Side-chain swaps in a minibinder against 4-hydroxy-4-methyl-2-oxoglutarate aldolase

Target, bacterial 4-hydroxy-4-methyl-2-oxoglutarate aldolase: MEARTTDLSDLYPEGEALPMVFKSFGGRARFAGRVRTLRVFEDNALVRKVLEEEGAGQVLFVDGGGSLRTALLGGNLARLAWEKGWAGVVVHGAVRDTEELREVPIGLLALAATPKKSAKEGKGEVDVPLKVLGVEVLPGSFLLADEDGLLLLPEPPSGVRSGG

Starting binder: MKKLEDLTEEDLRKLAEKFIEELRKEGVPENKVAKEAWKKLMRYLYANYHGEPNFRKYAVKSGAEFYKIAKEILAQ

The two are predicted to dock like this:
């Protein structure tokens, strides 16, 4: 991704931003794509179910409620995301298997690492509007991420492609 | 109510005109009206269509077309 979120935010003042409160765990610090959304709480069965779909350069935004008690994504799901063509996964919550995550060449953002795994009961909602840190994250938004944060737009900015 | 997949450009234009008018009455700054109208559309589509087959595919398609239309109206 050649365009930076700071420059794009200047060009597209309608863009909404999330500050870089996330840590970068994946092999790519910069990535972009159309957003799929997921709302879960300490349960990652739906994370796997969605990541098993064709990623097509999209970004999965997982709102885990900010819980740091259990990981919503680990090494196996990160590799699945890469294999299925996802540009990245943003977790409002925790991840694990950080050495494995670093070797996966996509965007992987989360608040923290934790060693405990999540439940797999299948609770949650797919493709719902999210509100994360006071910012609305709608399914179908275009997300760009770099070291300065996340920028959300209704459509891809000129010259930016989905992916890393 | 039409199915999501059957929404036409004319349907989207009527919605864009309606949402833009509402946003202007609410005092939304002109440089944010198109984005706010798009958000209104996406919430409308979710509220009315999220259970339909291929919802996400058609919602993204309709949203992109709608956003183009909204920008065209505001540029007039």
């Amino acid at each position: 991704m050649e365009a930076r979120t700071t420059d794009l935010s200047d060009l597209y003042p309608e863009g909404e931003a999330l500050p870089m409160v996330f840590k970068s765990f994946g092999g790519r610090a910069r990535f972009a794509g159309r957003v799929r959304t997921l709302r879960v709480f300490e349960d990652n069965a739906l994370v796997r179910k969605v990541l098993e779909e064709e990623g097509a350069g999209q970004v999965l935004f997982v709102d885990g409620g900010g819980s740091l008690r259990t990981a919503l994504l680990g090494g196996n799901l990160a590799r699945l995301a890469w294999e299925k063509g996802w540009a990245g996964v943003v977790v409002h919550g925790a991840v694990r298997d950080t050495e494995e995550l670093r070797e996966v060449p996509i965007g992987l953002l989360a608040l923290a690492a934790t060693p405990k795994k999540s439940a797999k009961e299948g609770k949650g909602e797919v493709d719902v509007p999210l509100k994360v840190l006071g910012v609305e994250v709608l399914p179908g938004s275009f997300l760009l991420a770099d070291e300065d944060g996340l920028l959300l737009l209704p459509e891809p900015p000129s010259g930016v492609r989905s992916g890393g | 109510m039409k199915k999501l997949e059957d929404l036409t450009e004319e349907d989207l234009r009527k919605l864009a005109e309606k949402f833009i008018e509402e946003l202007r009455k609410e005092g939304v700054p002109e440089n944010k009206v198109a984005k706010e109208a798009w958000k209104k559309l996406m919430r409308y589509l979710y509220a009315n269509y999220h259970g339909e087959p291929n919802f996400r595919k058609y919602a993204v398609k309709s949203g992109a077309e709608f956003y183009k239309i909204a920008k065209e109206i505001l540029a007039q």

All structures and outcomes here come from computed predictions, not from measurements.

If we introduce K39R into the starting binder, our first reference, should we expect an improvement?

Result: No, expect a decline. In helix 2 of the binder, Lys39 forms salt bridges with the target's Glu16 and Glu136 and rests against Glu136 and Leu138. Arginine keeps the positive charge, yet the mutant cannot be placed reliably on the target, which suggests that the size and shape of the charged group also matter. Lys39 stays.

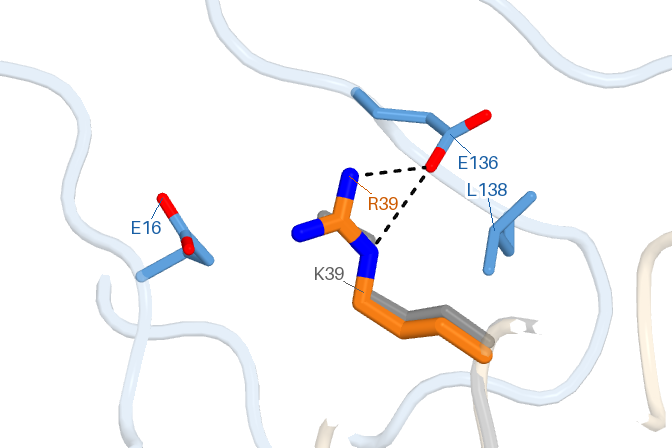
K39R, with the old side chain in gray, the new one in orange, and target residues Glu16, Glu136 and Leu138 in blue. Here and below, any dashes link polar atoms that lie close in one sampled model; the text follows the consensus of the predictions, so the two can differ.

Does Y67H sacrifice predicted binding strength?

Result: Yes, a great deal. The binder's Tyr67, in helix 3, lies against the target's Pro154 and Glu155 and hydrogen bonds to Glu14. Histidine leaves the binding arrangement uncertain, perhaps because its smaller, more polar ring covers this surface poorly.

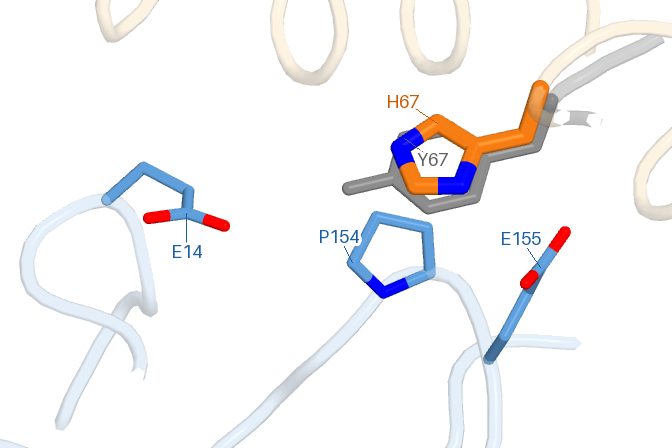
Y67H beside the target's Glu14, Pro154 and Glu155.

Would you keep the A64D mutant or drop it?

Result: Keep it; predicted binding improves. Ala64, in the binder's helix 3, has no consistent contact with the target, whereas aspartate forms a salt bridge with the target's Arg34. Giving that positive charge a partner probably accounts for the gain. This mutant becomes the reference.

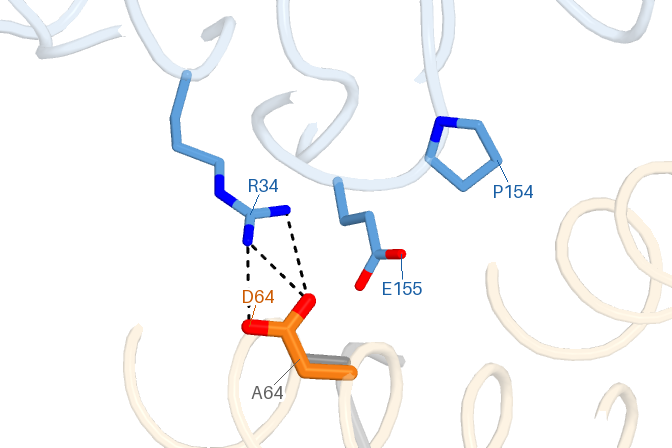
A64D with target residues Arg34, Pro154 and Glu155.

Should we expect Y67W to improve the binder?

Result: No, expect a steep decline. In the reference, the binder's Tyr67 still leans on the target's Pro154 and Glu155, but tryptophan yields no dependable model of the complex. Aromatic rings often sit well against proline, though the bulkier double ring may not fit as tyrosine does.

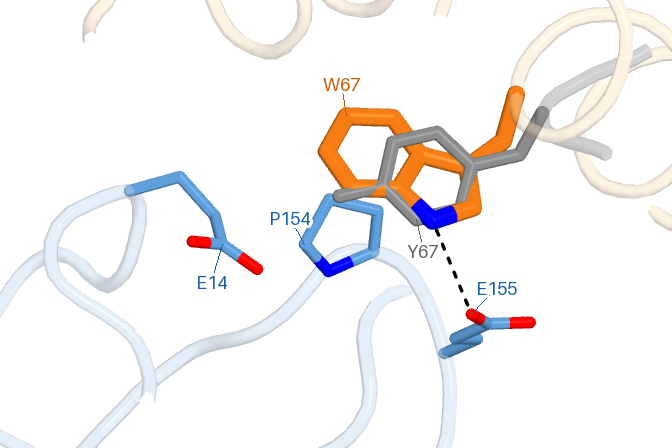
Y67W near Glu14, Pro154 and Glu155 of the target.

Is W38M expected to cost binding strength?

Result: Yes, the predicted loss is large. From helix 2, the binder's Trp38 covers a mostly nonpolar patch formed by the target's Leu138, Ser141 and Pro154. With methionine, the binder's placement becomes unclear. A flexible hydrophobic chain seems a poor substitute for a broad, rigid ring.

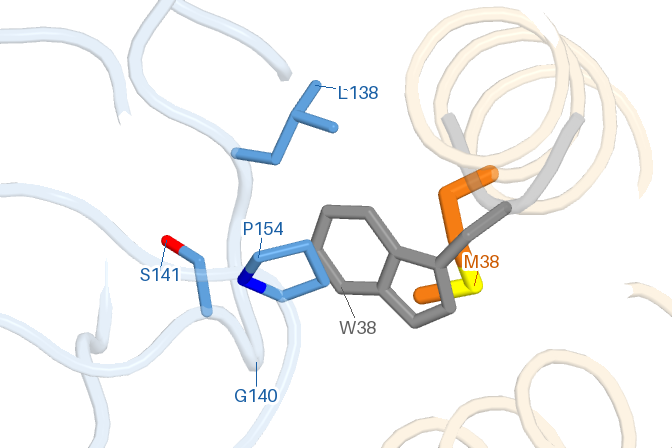
W38M with the target's Leu138, Gly140, Ser141 and Pro154.

Would you keep or drop Y67Q?

Result: Drop it; modelled binding suffers badly. Glutamine can form hydrogen bonds, but it lacks the flat aromatic face that the binder's Tyr67 presents to the target's Pro154 and Glu155. That loss may be why no trustworthy bound structure emerges.

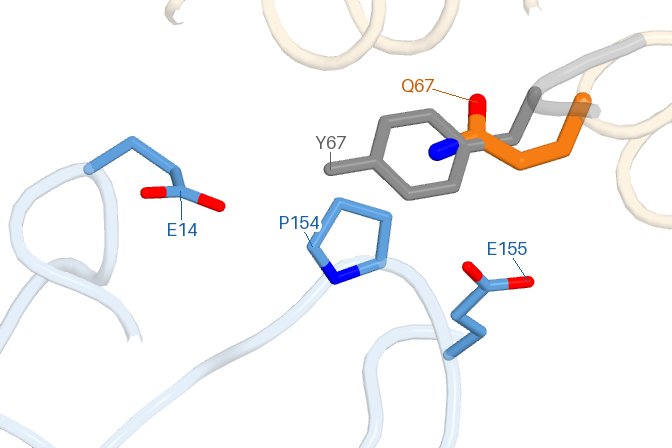
Y67Q alongside target residues Glu14, Pro154 and Glu155.

If we introduce W38R, should the binder improve?

Result: No, expect it to be much worse. The swap puts a flexible, charged side chain where the binder's Trp38 meets the target's Leu138, Ser141 and Pro154, and the mutant has no clear docking position. Arginine is long, but presumably cannot replace the ring's nonpolar surface.

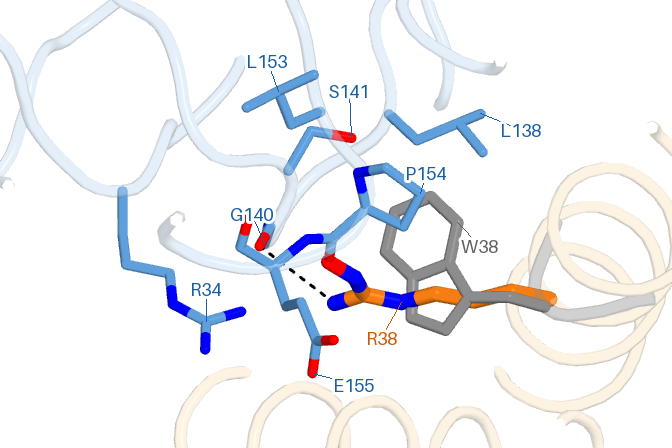
W38R among target residues including Arg34, Leu138, Ser141 and Pro154.

Does Y67G give up predicted binding strength?

Result: Yes, by a wide margin. Glycine removes the binder side chain that rests on the target's Pro154 and Glu155, and it also tends to loosen helices. Either effect could contribute, and the modelled complex is too uncertain to separate them.

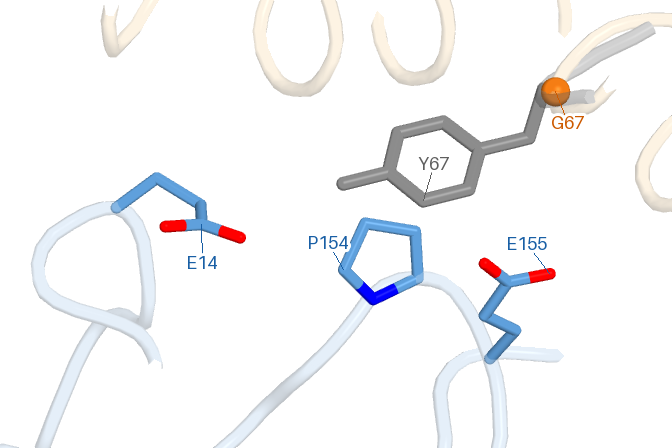
Y67G shown with the target's Glu14, Pro154 and Glu155.

Is Y67F a mutant to keep or to drop?

Result: Drop it; predicted binding falls sharply. Phenylalanine retains the ring that the binder's Tyr67 sets against the target's Pro154 and Glu155 and lacks only the hydroxyl, yet it gives no reliable complex. The hydroxyl therefore appears important. Its hydrogen bond to the target's Glu14 is seen in the starting binder but is not a steady feature of this reference, so the contacts do not fully explain the loss.

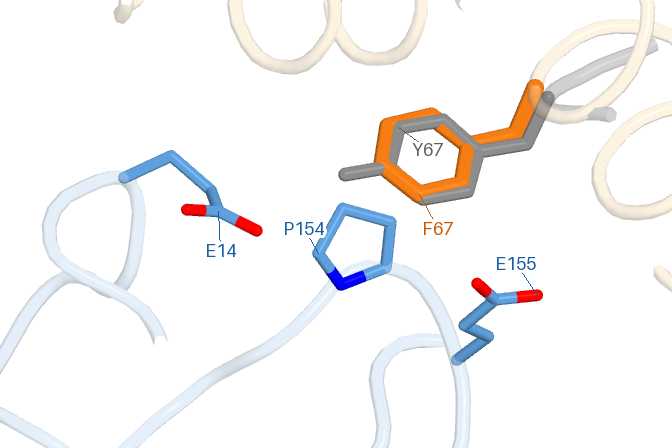
Y67F next to Glu14, Pro154 and Glu155 on the target.

Should we expect a better binder from K32R?

Result: No, expect a decline. Lys32, in a binder loop, only grazes the target's Pro13, and arginine makes no lasting contact. The binder's Glu36 also ceases to sit near the target's like-charged Glu16, which ought to help if anything. The contacts do not account for this outcome, and Lys32 stays.

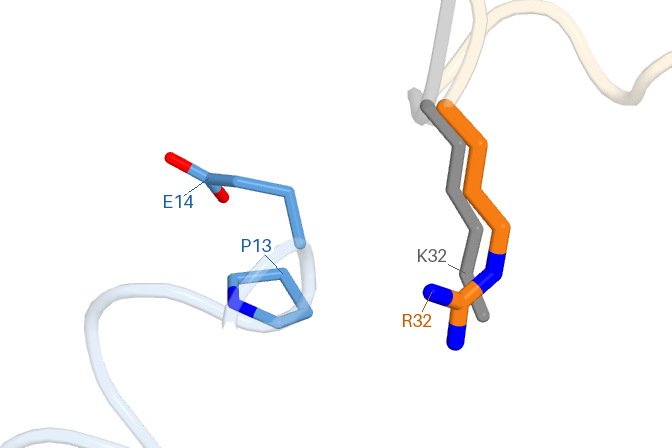
K32R with the target's Pro13 and Glu14.

Does K57P sacrifice modelled binding strength?

Result: No, predicted strength is about the same. Neither lysine nor proline at this position in the binder's helix 3 holds a contact with the target. Proline often disrupts helices, but may be tolerated here because it falls early in this one. With nothing gained, the reference is unchanged.

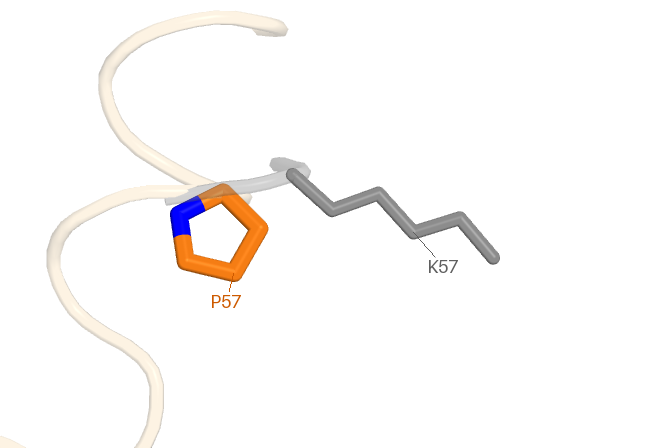
K57P on the binder, with no target residue near enough to draw.

Would you carry E36K forward or drop it?

Result: Drop it; binding is predicted to suffer greatly. Glu36, in the binder's helix 2, lies near the target's Glu16, so reversing its charge might seem to turn repulsion into attraction. Instead, the binder loses its well-defined placement. The contacts offer no explanation, though one possibility is that another lysine beside the binder's Lys35 and Lys39 crowds too much positive charge together.

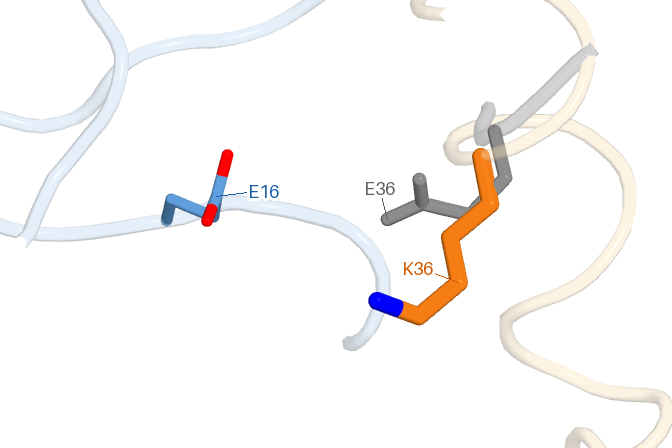
E36K and the target's Glu16.

If we make the W38N swap, should we expect an improvement?

Result: No, expect a large decline. Small, polar asparagine is unlikely to span the target's Leu138, Ser141 and Pro154 as the binder's Trp38 does, and no convincing complex is predicted. Together with methionine and arginine, it points to a need for a large ring here.

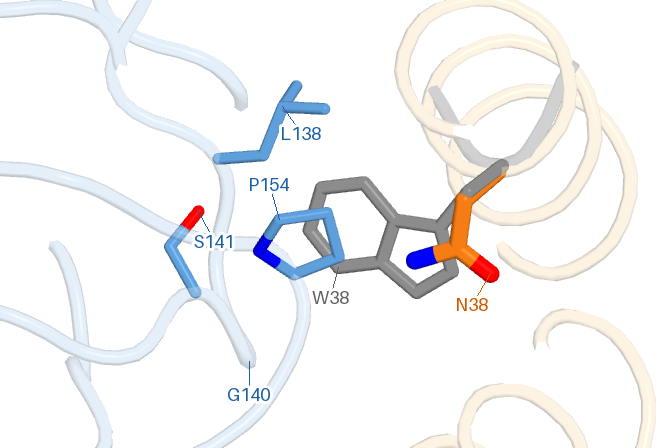
W38N, overlaid on the reference's bound position, with target residues Leu138, Gly140, Ser141 and Pro154.

Does K35R cost any predicted binding strength?

Result: No, predicted strength improves. In helix 2, the binder's Lys35 touches the target's Glu14 and Pro154 and forms a salt bridge with Glu16. Arginine lies against all of these and, in place of the salt bridge, makes a hydrogen bond to the backbone of Glu14. The binder's Lys39 meanwhile stops packing against the target's Glu136, though their salt bridge remains. The backbone bond may anchor the helix more precisely. This mutant, which also carries A64D, becomes the reference.

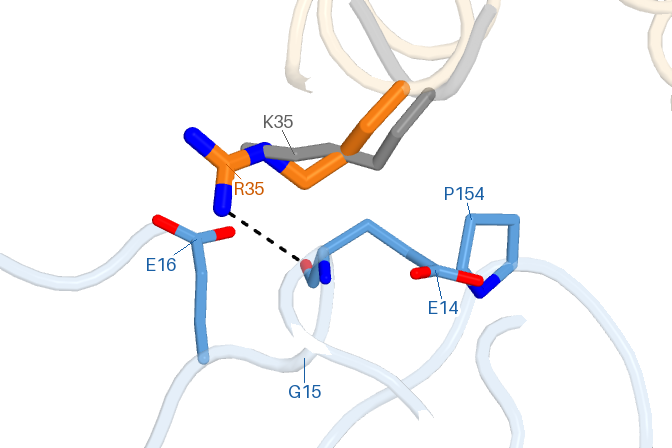
K35R beside the target's Glu14, Gly15, Glu16 and Pro154.

Would you keep the R56Y mutant or drop it?

Result: Keep it; predicted binding improves greatly. Arg56, in the binder's helix 3, contacts the target's Arg36 and Asp127, which brings its positive charge close to that of Arg36. Tyrosine retains those neighbors, extends onto the target's Val35, Pro139 and Gly140, and hydrogen bonds to Gln58 and the backbone of Val35. Elsewhere, the binder's Phe55 settles against the target's Asp127, while the binder's Tyr67 loses its intermittent hydrogen bond to Glu14. Relief of repulsion and a closer fit probably both contribute. R56Y joins A64D and K35R in the reference.

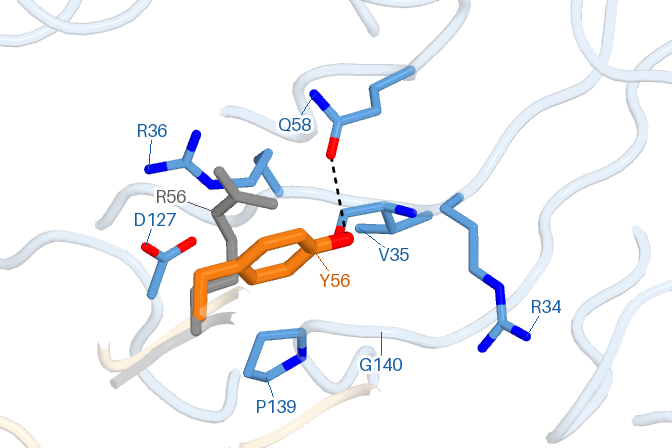
R56Y among target residues including Val35, Arg36, Gln58, Asp127, Pro139 and Gly140.

If we now introduce R35Y, should the binder improve?

Result: No, expect no meaningful change. Tyrosine gives up the hydrogen bond from the binder's Arg35 to the target's Glu14 backbone and makes one to the backbone of Leu152. It still touches the target's Glu14, Glu16 and Pro154, adding Gly15 and Leu153. The binder's Trp38 and Arg43 gain packing against the target's Gly140 and Glu136, respectively, but its Lys39 loses the salt bridge to Glu136. Gains and losses seem to cancel, and Arg35 stays.

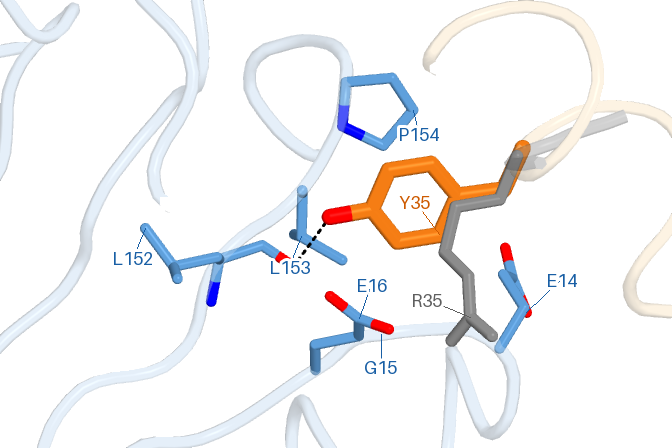
R35Y with the target's Glu14, Gly15, Glu16, Leu152, Leu153 and Pro154.

Is Y67P predicted to sacrifice binding strength?

Result: Yes, the expected loss is severe. Proline still touches the target's Glu155 but loses tyrosine's contact with Pro154, and the binder's Arg35 comes away from Pro154 too. Besides removing the aromatic ring, the swap may distort helix 3.

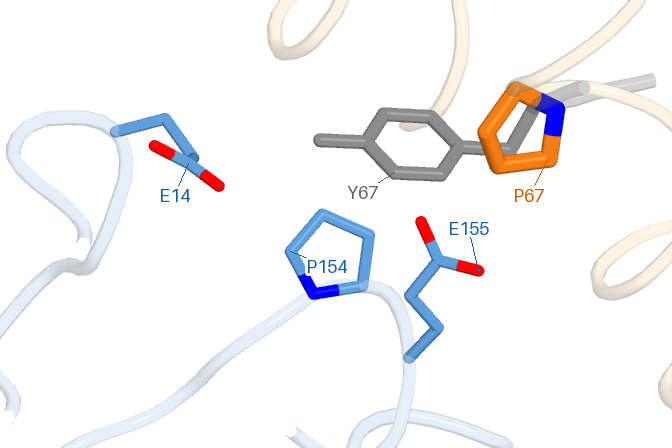
Y67P near target residues Glu14, Pro154 and Glu155.

Would you keep D64E or drop it?

Result: Either way; predicted binding hardly shifts. Glutamate preserves the salt bridge that the binder's Asp64 makes with the target's Arg34 and also lies along that arginine, while the binder's Trp38 picks up the target's Gly140. The extra contact brings no clear benefit, suggesting that charge matters more than length. The reference retains Asp64.

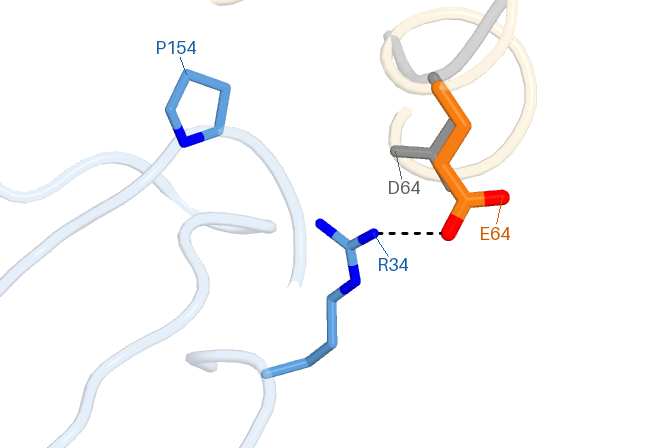
D64E with Arg34 and Pro154 of the target.

If we introduce K39F, should we expect a better binder?

Result: No, expect a far weaker one. Phenylalanine maintains contact with the target's Leu138 but cannot replace lysine's salt bridges to Glu16 and Glu136. The binder's Arg35 gains a salt bridge to Glu16, evidently too little to compensate, and its Phe55 parts from the target's Asp127. A nonpolar ring seems ill suited to this acidic site, and Lys39 stays.

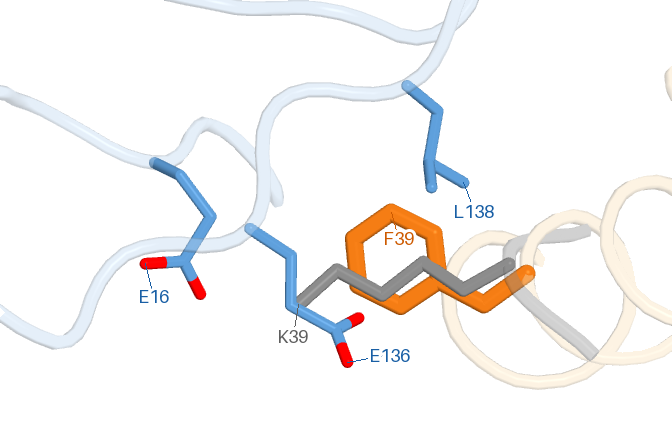
K39F beside the target's Glu16, Glu136 and Leu138.

The best design overall combines K35R, R56Y and A64D. Its interface is modelled with confidence, and it is predicted to bind far better than the starting binder.

Final binder: MKKLEDLTEEDLRKLAEKFIEELRKEGVPENKVAREAWKKLMRYLYANYHGEPNFYKYAVKSGDEFYKIAKEILAQ

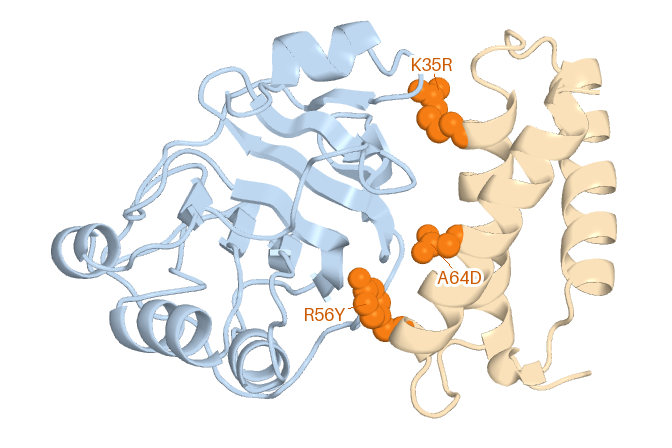
The final complex, with the target in pale blue, the binder in pale orange, and side chains that differ from the start as orange spheres.

Against this target, the predictions favor a binder that presents aromatic side chains and well-matched charges from helices 2 and 3. Binder position 38 calls for tryptophan over the target's Leu138, Ser141 and Pro154. Position 67 calls for tyrosine against the target's Pro154 and Glu155, where even other aromatic residues fare much worse. At position 56, tyrosine is strongly preferred to arginine, offering packing and hydrogen bonds around the target's Val35 without a positive charge beside Arg36.

Among the binder's charged positions, the predictions favor lysine at 39, bridging the target's Glu16 and Glu136, and either aspartate or glutamate at 64, facing Arg34. At position 35, arginine outperforms lysine and tyrosine does about as well as arginine, both reaching the target's backbone. The binder's Arg43 and Lys71 pair with the target's Glu136 and Glu155, and its Tyr46 and Phe55 rest around Asp127, although no swap tests their importance.

The predictions argue against replacing the binder's Trp38, Lys39 or Tyr67, reversing the charge of its Glu36, or assuming that a similar side chain is safe: lysine to arginine is favored at position 35 and disfavored at 32 and 39.